# Mutating a nanobody against a BolA family regulator

The target is a bacterial BolA family transcriptional regulator.

Target sequence: MTEHKTQLSRASRIETQLRELFSPVHFVLTDQSSQHAGHAGARPGGETHYHLSMHAAAFQGLSRVARQRLVYDALREEFDTGLHALTLDLKEAAGA

Starting nanobody, numbered sequentially along the chain: EVQLVESGGGLVQAGGSLRLSCVASGIRYHSYLDAWYRQPPGNERDWVATISGHVGLEADSVKGRFTVSRDNAKNTLYLQMNSLEPEDTATYYCWDFRRKIWGQGTLVTVSS

Every structure and outcome here reflects a computed view of the interface, not a laboratory measurement.

## Across the three CDR loops

L33W enlarges the binder's Leu33 in CDR1, whose contacts are unknown because the starting design has no reliable placement on the target. The predicted verdict is reduced binding. The variant cannot be placed with confidence either, so there is no structural explanation, and Leu33 stays.

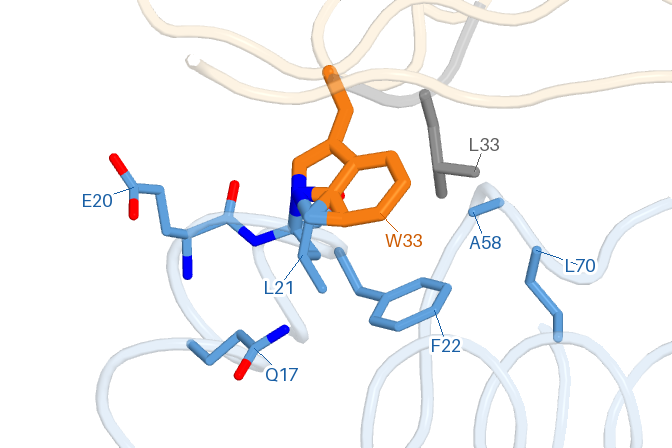
L33W with target Gln17, Glu20, Leu21, Phe22, Ala58 and Leu70; close-ups show the old side chain in gray, the new one in orange and target residues in blue. In every panel, a dashed line is a polar contact in that particular model; the text goes by what most predictions agree on, which may be fewer bonds.

G53L adds a side chain at the binder's Gly53 in CDR2, again with no dependable contacts to start from. Should the binder carry it, its affinity is expected to rise. The complex now has a defined pose, with the backbone of Leu53 hydrogen bonding to target Asp73. Replacing a flexible glycine may steady the loop against that helix, and G53L enters the baseline.

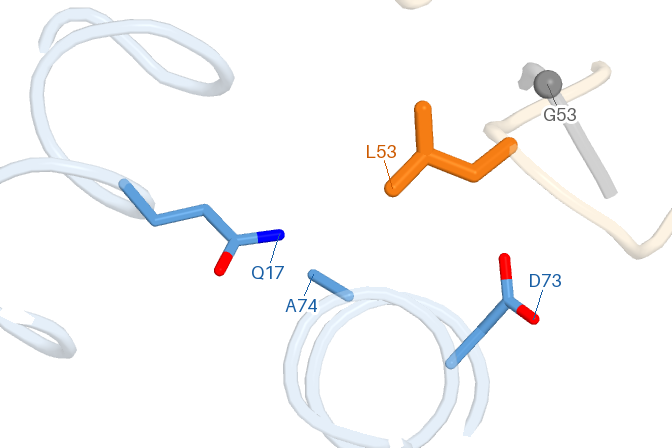
G53L with target Gln17, Asp73 and Ala74.

R98K changes the binder's Arg98 in CDR3, which lies against target Glu20 and forms a salt bridge with it. The variant brings no predicted gain and no loss. Lysine keeps the salt bridge, suggesting that either positive side chain serves. The baseline retains Arg98.

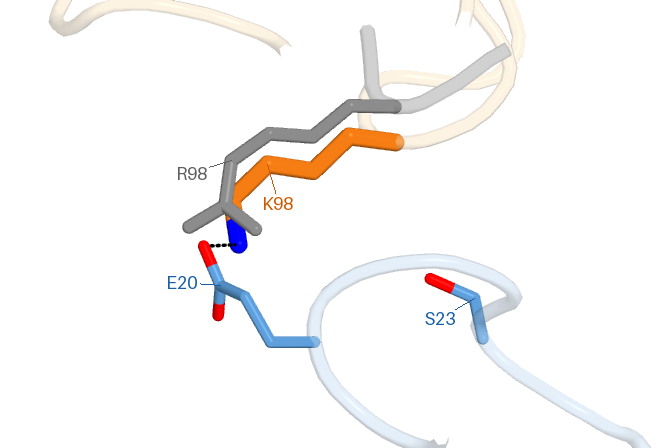
R98K with target Glu20 and Ser23.

F97N replaces the binder's Phe97, a CDR3 ring resting on target Ala58. Carrying it, the nanobody is predicted to be a far stronger binder than the baseline. Asn97 hydrogen bonds to the backbone of target Leu21. Binder Tyr32 also reaches that leucine and binder Leu33 settles onto target Ala58 and Leu70, although binder Val55 leaves target Asp73. The small amide may both anchor CDR3 and make room for CDR1. F97N is carried forward.

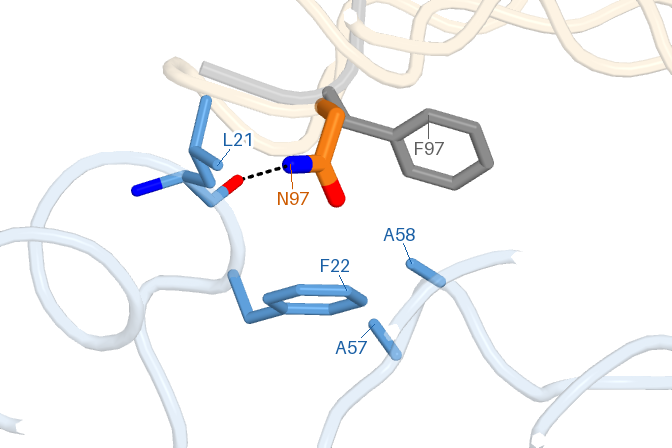
F97N with target Leu21, Phe22, Ala57 and Ala58.

## CDR2 and the target helix around Asp73

H54S shortens the binder's His54, which lies against target Asp73 and Arg76 and hydrogen bonds to the aspartate's side chain and backbone. With this mutation, the complex is predicted to form far less readily. Ser54 hydrogen bonds to both target residues but loses the packing and the bond to the Asp73 backbone. Polar contacts alone apparently cannot replace the fit of the ring.

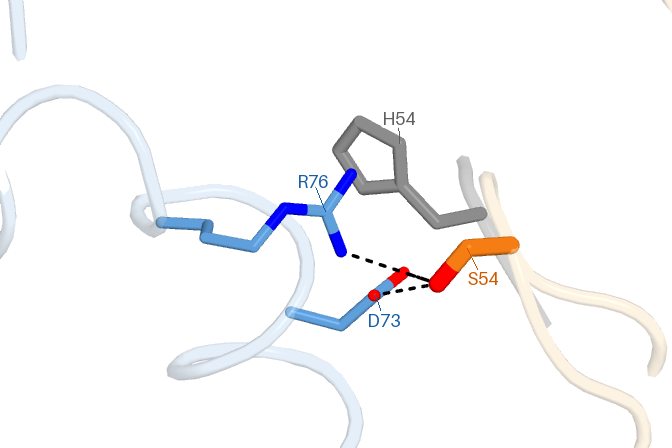
H54S with target Asp73 and Arg76.

G56E in CDR2 and R99N in CDR3 together change binder residues that have no persistent contact with the target. The modelled interface afterwards is plausibly more stable. Neither new residue engages the target, but binder Leu53 gains contact with target Ala74 and binder Val55 returns to target Asp73. The effect may be indirect, through loop shape or overall charge, and cannot be assigned to either mutation. Both join the baseline.

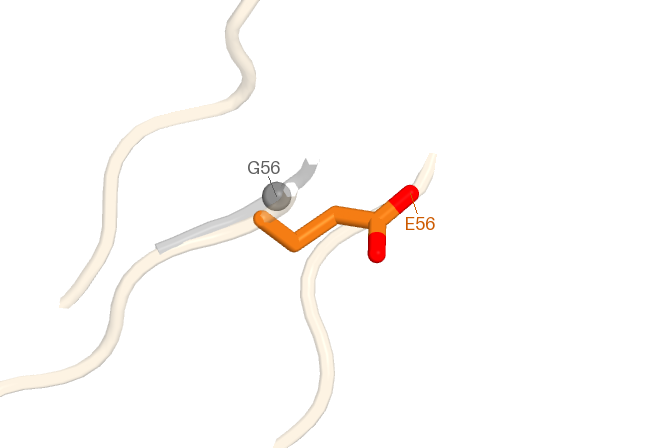
G56E, with no target residue near enough to be drawn.

V55A trims the binder's Val55, which now rests on target Asp73. The computed verdict is greatly reduced binding. Ala55 still touches the aspartate, but the backbone of binder Leu53 no longer bonds to it. Branched valine may help hold the loop in the shape that bond requires.

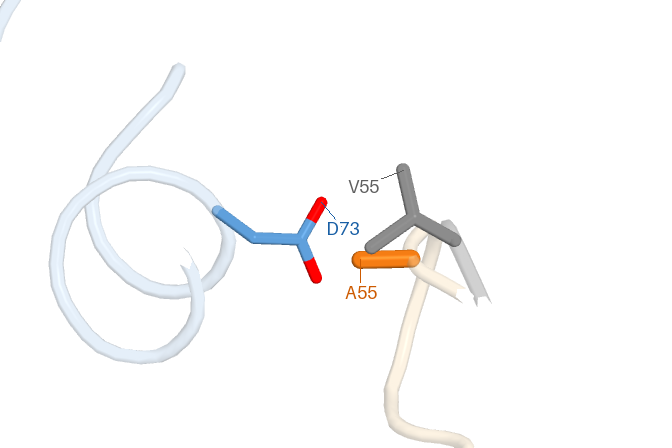
V55A with target Asp73.

H54R puts a long, positive side chain in place of binder His54, which bonds to target Asp73 and leans on both it and Arg76. Should the binder carry this mutation, its predicted affinity falls. Arg54 forms a salt bridge with Asp73 but brings its charge close to target Arg76, and binder Leu53 loses target Ala74. Repulsion and poorer packing probably outweigh the new ion pair.

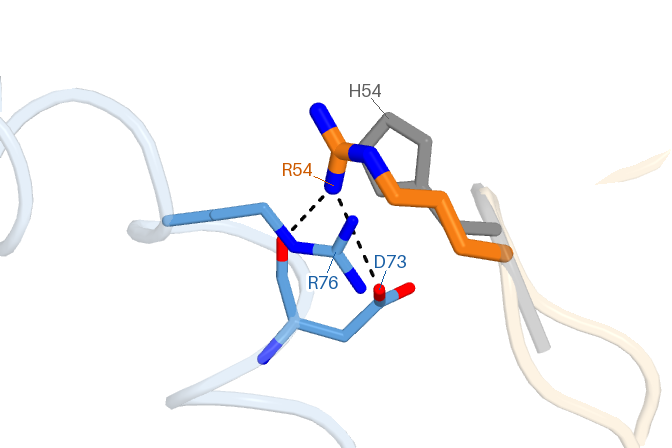
H54R with target Asp73 and Arg76.

The next variant pairs S52L with H54R. In the baseline, binder Ser52 and His54 both hydrogen bond to target Asp73, and the histidine also lies against it and target Arg76. This one is a drop, predicted to bind worse. Leu52 reaches target Leu21, Phe22 and Leu70, while Arg54 forms salt bridges with target Asp73 and Glu77 but remains near Arg76. Binder Tyr32 and Val55 gain contacts, yet binder Leu53 and Asn97 lose their hydrogen bonds. The added contacts seem to displace more useful ones.

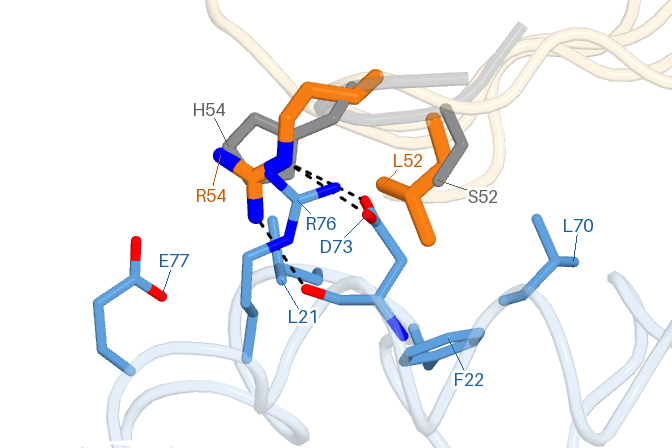
S52L and H54R with target Leu21, Phe22, Leu70, Asp73, Arg76 and Glu77.

S52I and L57I place isoleucine at binder Ser52, a partner of target Asp73, and binder Leu57, which covers target Ala66, Arg69 and Leu70. Carrying both, the nanobody is expected to be a much weaker binder than the baseline. Ile52 trades the hydrogen bond for target Leu21, Phe22 and Leu70, and Ile57 misses Arg69. Binder Leu53 loses its backbone bond and binder His54 comes off target Arg76. CDR2 probably sits less well along the helix, though the two mutations' shares cannot be separated.

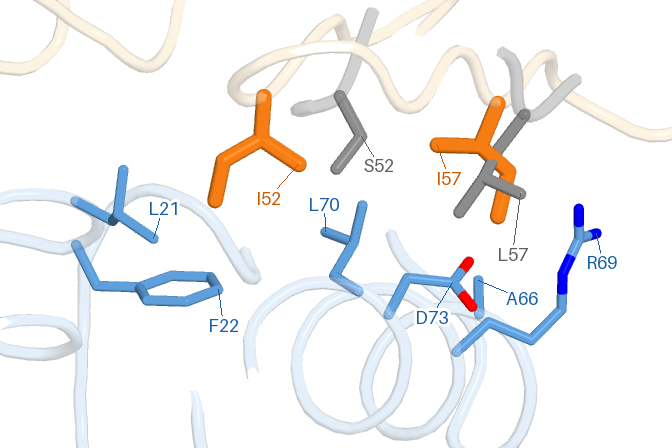
S52I and L57I with target Leu21, Phe22, Ala66, Arg69, Leu70 and Asp73.

S52L alone removes the hydroxyl through which binder Ser52 bonds to target Asp73. In the prediction, the complex forms less readily. Leu52 again meets target Leu21, Phe22 and Leu70, while binder Leu33 loses Leu70 and binder Leu53 loses its bond to Asp73. Hydrogen bonding from CDR3 shifts from the backbone of target Leu21 to that of Phe22 and Ser23. Leucine suits this hydrophobic patch chemically, but its bulk likely crowds neighbouring binder residues.

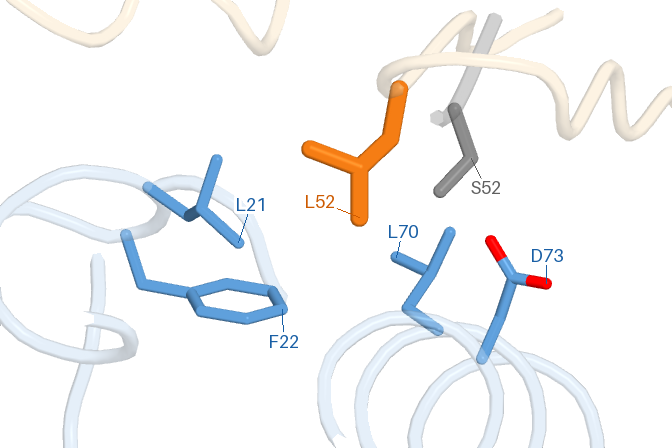
S52L with target Leu21, Phe22, Leu70 and Asp73.

L57S puts a small polar residue where binder Leu57 spans target Ala66, Arg69 and Leu70. The computed interface is plausibly far less stable. The binder can no longer be placed reliably, so new contacts cannot be read. Leucine probably supplies a nonpolar anchor that serine cannot.

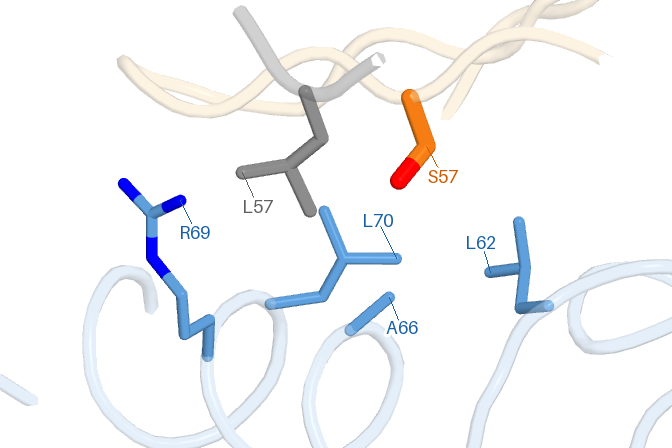
L57S with target Leu62, Ala66, Arg69 and Leu70.

## The target patch around Leu21 and Phe22

N97R lengthens the binder's Asn97, which hydrogen bonds to the backbone of target Leu21. The verdict is sharply reduced predicted binding. Arg97 bonds to the backbones of target Glu20 and Leu21 and rests on the latter, but binder Leu33 loses target Ala58 and binder Lys100 loses target Ala57. Like the original phenylalanine, arginine may be too large to let the surrounding loops close in.

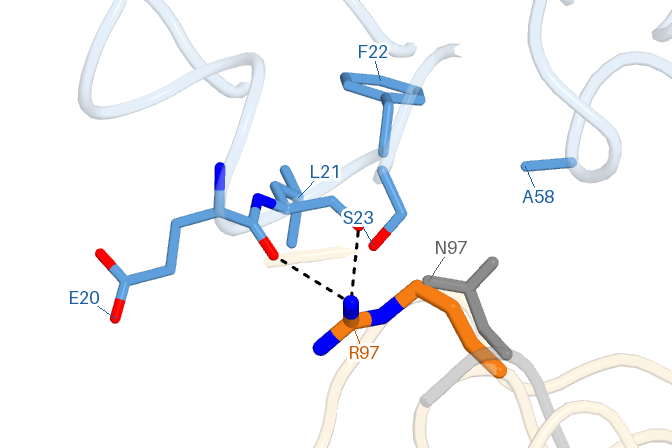
N97R with target Glu20, Leu21, Phe22, Ser23 and Ala58.

L33Y introduces a ring where binder Leu33 nestles among target Leu21, Phe22, Ala58 and Leu70. Should the binder carry it, affinity is expected to fall steeply. Tyr33 keeps Phe22 and Leu70 and bonds to the Leu70 backbone, but gives up Leu21 and Ala58. Binder Leu53 and Trp95 also lose target Ala74 and Ala57, respectively. Together with L33W, this suggests that large aromatics fit the site poorly.

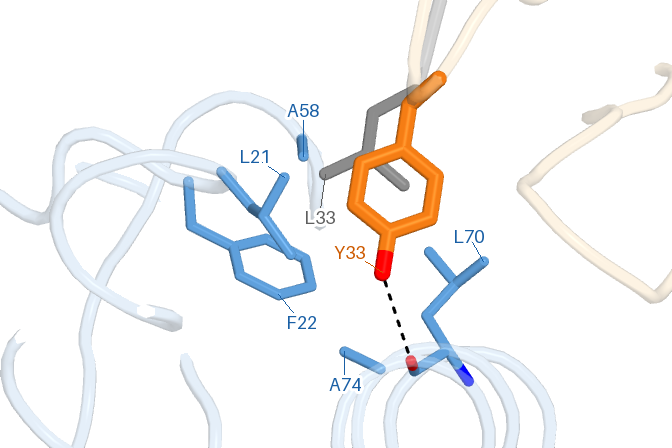
L33Y with target Leu21, Phe22, Ala58, Leu70 and Ala74.

S52L with V55A alters binder Ser52, which hydrogen bonds to target Asp73, and binder Val55, which leans on it. The variant is dropped, with worse predicted binding. Leu52 contacts target Leu21, Phe22 and Leu70 and Ala55 stays on Asp73, but binder Leu53 loses its backbone bond and its contact with target Ala74. A disturbed CDR2 is again the likely cause. The contacts do not explain why the pair costs less than V55A alone.

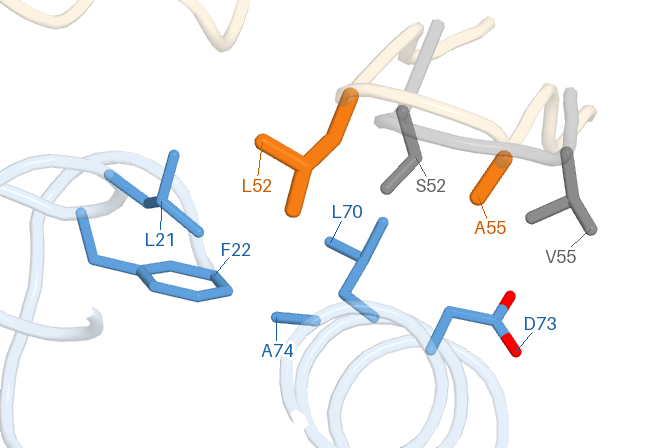
S52L and V55A with target Leu21, Phe22, Leu70, Asp73 and Ala74.

## The CDR3 and CDR2 sides of the interface

K100N removes the charge of binder Lys100, a CDR3 residue lying against target Ala57. Carrying it, the nanobody is predicted to bind about as well as the baseline. Asn100 makes no lasting contact, and binder Trp95 gains target Ala58. Binder Ser52 loses its bond to target Asp73, while binder Leu33 and Leu53 lose target Leu70 and Leu21, respectively. Those contacts appear dispensable or compensated here. Lys100 stays.

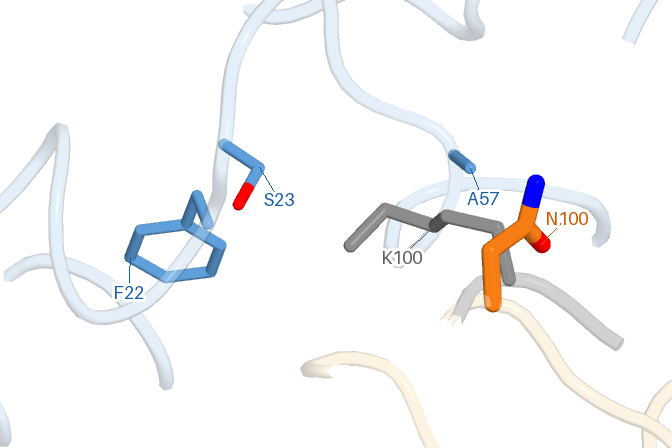
K100N with target Phe22, Ser23 and Ala57.

L57E brings a negative charge to binder Leu57, which sits on target Ala66, Arg69 and Leu70. Upon this mutation, the modelled complex forms less readily. The binder adopts a different pose, with Glu57 making salt bridges to target Arg69 and Arg76. These may explain why glutamate fares less badly than serine, but they apparently do not replace leucine's nonpolar fit.

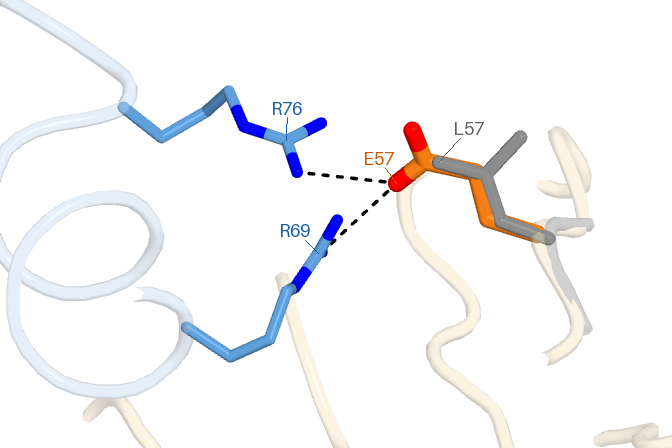
L57E with target Arg69 and Arg76, the old binder laid onto the new pose.

S52L with R98K changes binder Ser52, bonded to target Asp73, and binder Arg98, which has no stable target contact in this baseline. The predicted interface is plausibly less stable. Lys98 only grazes target Glu20 and Ser23. Leu52 occupies the same hydrophobic patch as before, and binder Leu53 loses both its backbone bond and target Ala74. The resemblance to S52L alone points to the leucine as the main cost.

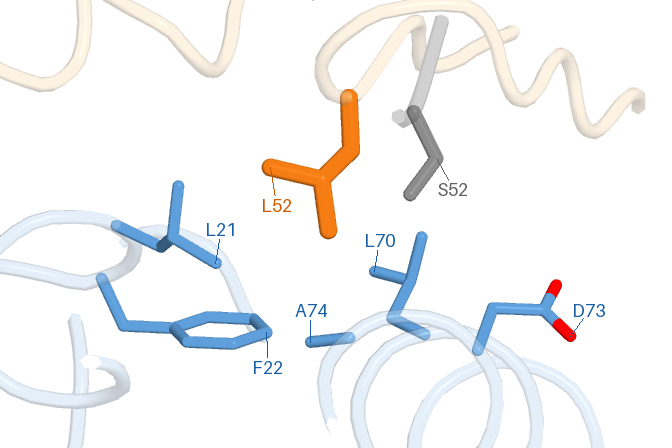
S52L with target Leu21, Phe22, Leu70, Asp73 and Ala74.

K100Y puts an aromatic residue where binder Lys100 touches target Ala57. The modelled verdict is reduced binding. Tyr100 keeps Ala57, lies against target Ser23 and bonds to its backbone, and binder Asn97 gains contacts with target Phe22. Binder Leu53 loses target Leu21, but that also happens without penalty in K100N, so the contacts do not clearly explain the result.

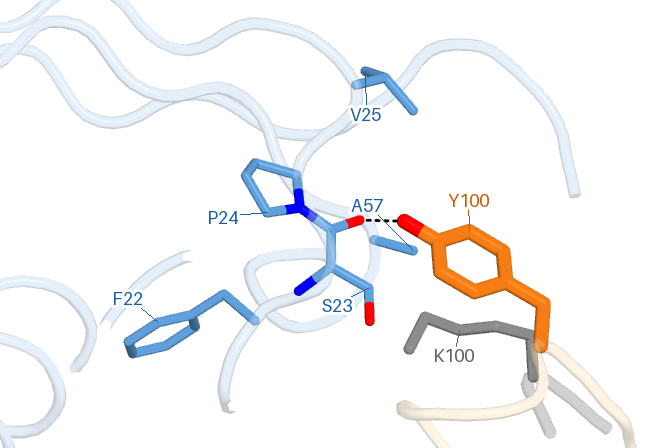
K100Y with target Phe22, Ser23, Pro24, Val25 and Ala57.

## The whole interface

The best design carries G53L, G56E, F97N and R99N. It has a confidently modelled interface and is predicted to bind far better than the starting nanobody.

Final sequence: EVQLVESGGGLVQAGGSLRLSCVASGIRYHSYLDAWYRQPPGNERDWVATISLHVELEADSVKGRFTVSRDNAKNTLYLQMNSLEPEDTATYYCWDNRNKIWGQGTLVTVSS

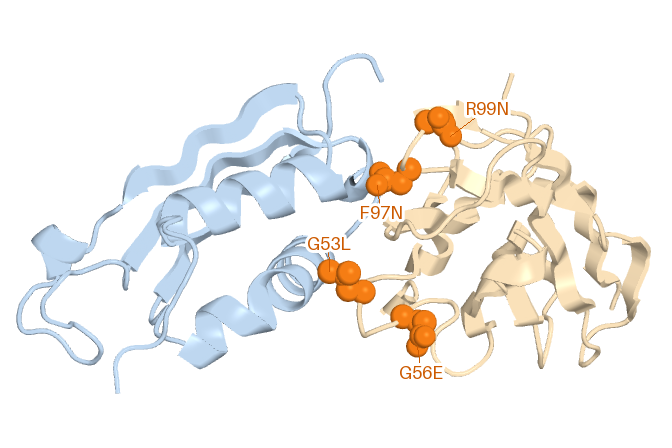
The final complex, with the target in pale blue, the binder in pale orange and the side chains that differ from the start as orange spheres.

The predictions favor a binder that covers the target's hydrophobic patch at Leu21, Phe22, Ala58 and Leu70 while holding CDR2 against target Asp73. On the patch, they prefer leucine to a large aromatic at binder position 33. Beside it, binder position 97 does best with a compact asparagine that bonds to the target backbone.

In the binder's CDR2, they favor a small serine at 52, leucine over glycine at 53, histidine's polar ring at 54, branched valine at 55 and a nonpolar leucine at 57. Every variant that loses the bond from the Leu53 backbone to target Asp73 is predicted to bind worse. Binder Glu56 and Asn99 are supported only as a pair, and position 100 tolerates lysine or asparagine better than tyrosine. Binder Tyr37 meets target Gln60, binder Trp47 covers target Gly61, Leu62 and Ala66, and binder Trp95 rests on target Ala57, but these positions are untested.

The predictions argue against adding bulk at binder positions 33, 52 and 97, shrinking 54, 55 or 57, and trading the fitted side chains at 54 or 57 for salt bridges. On this target, they generally favor keeping the neighbouring loops seated over giving one side chain more contacts.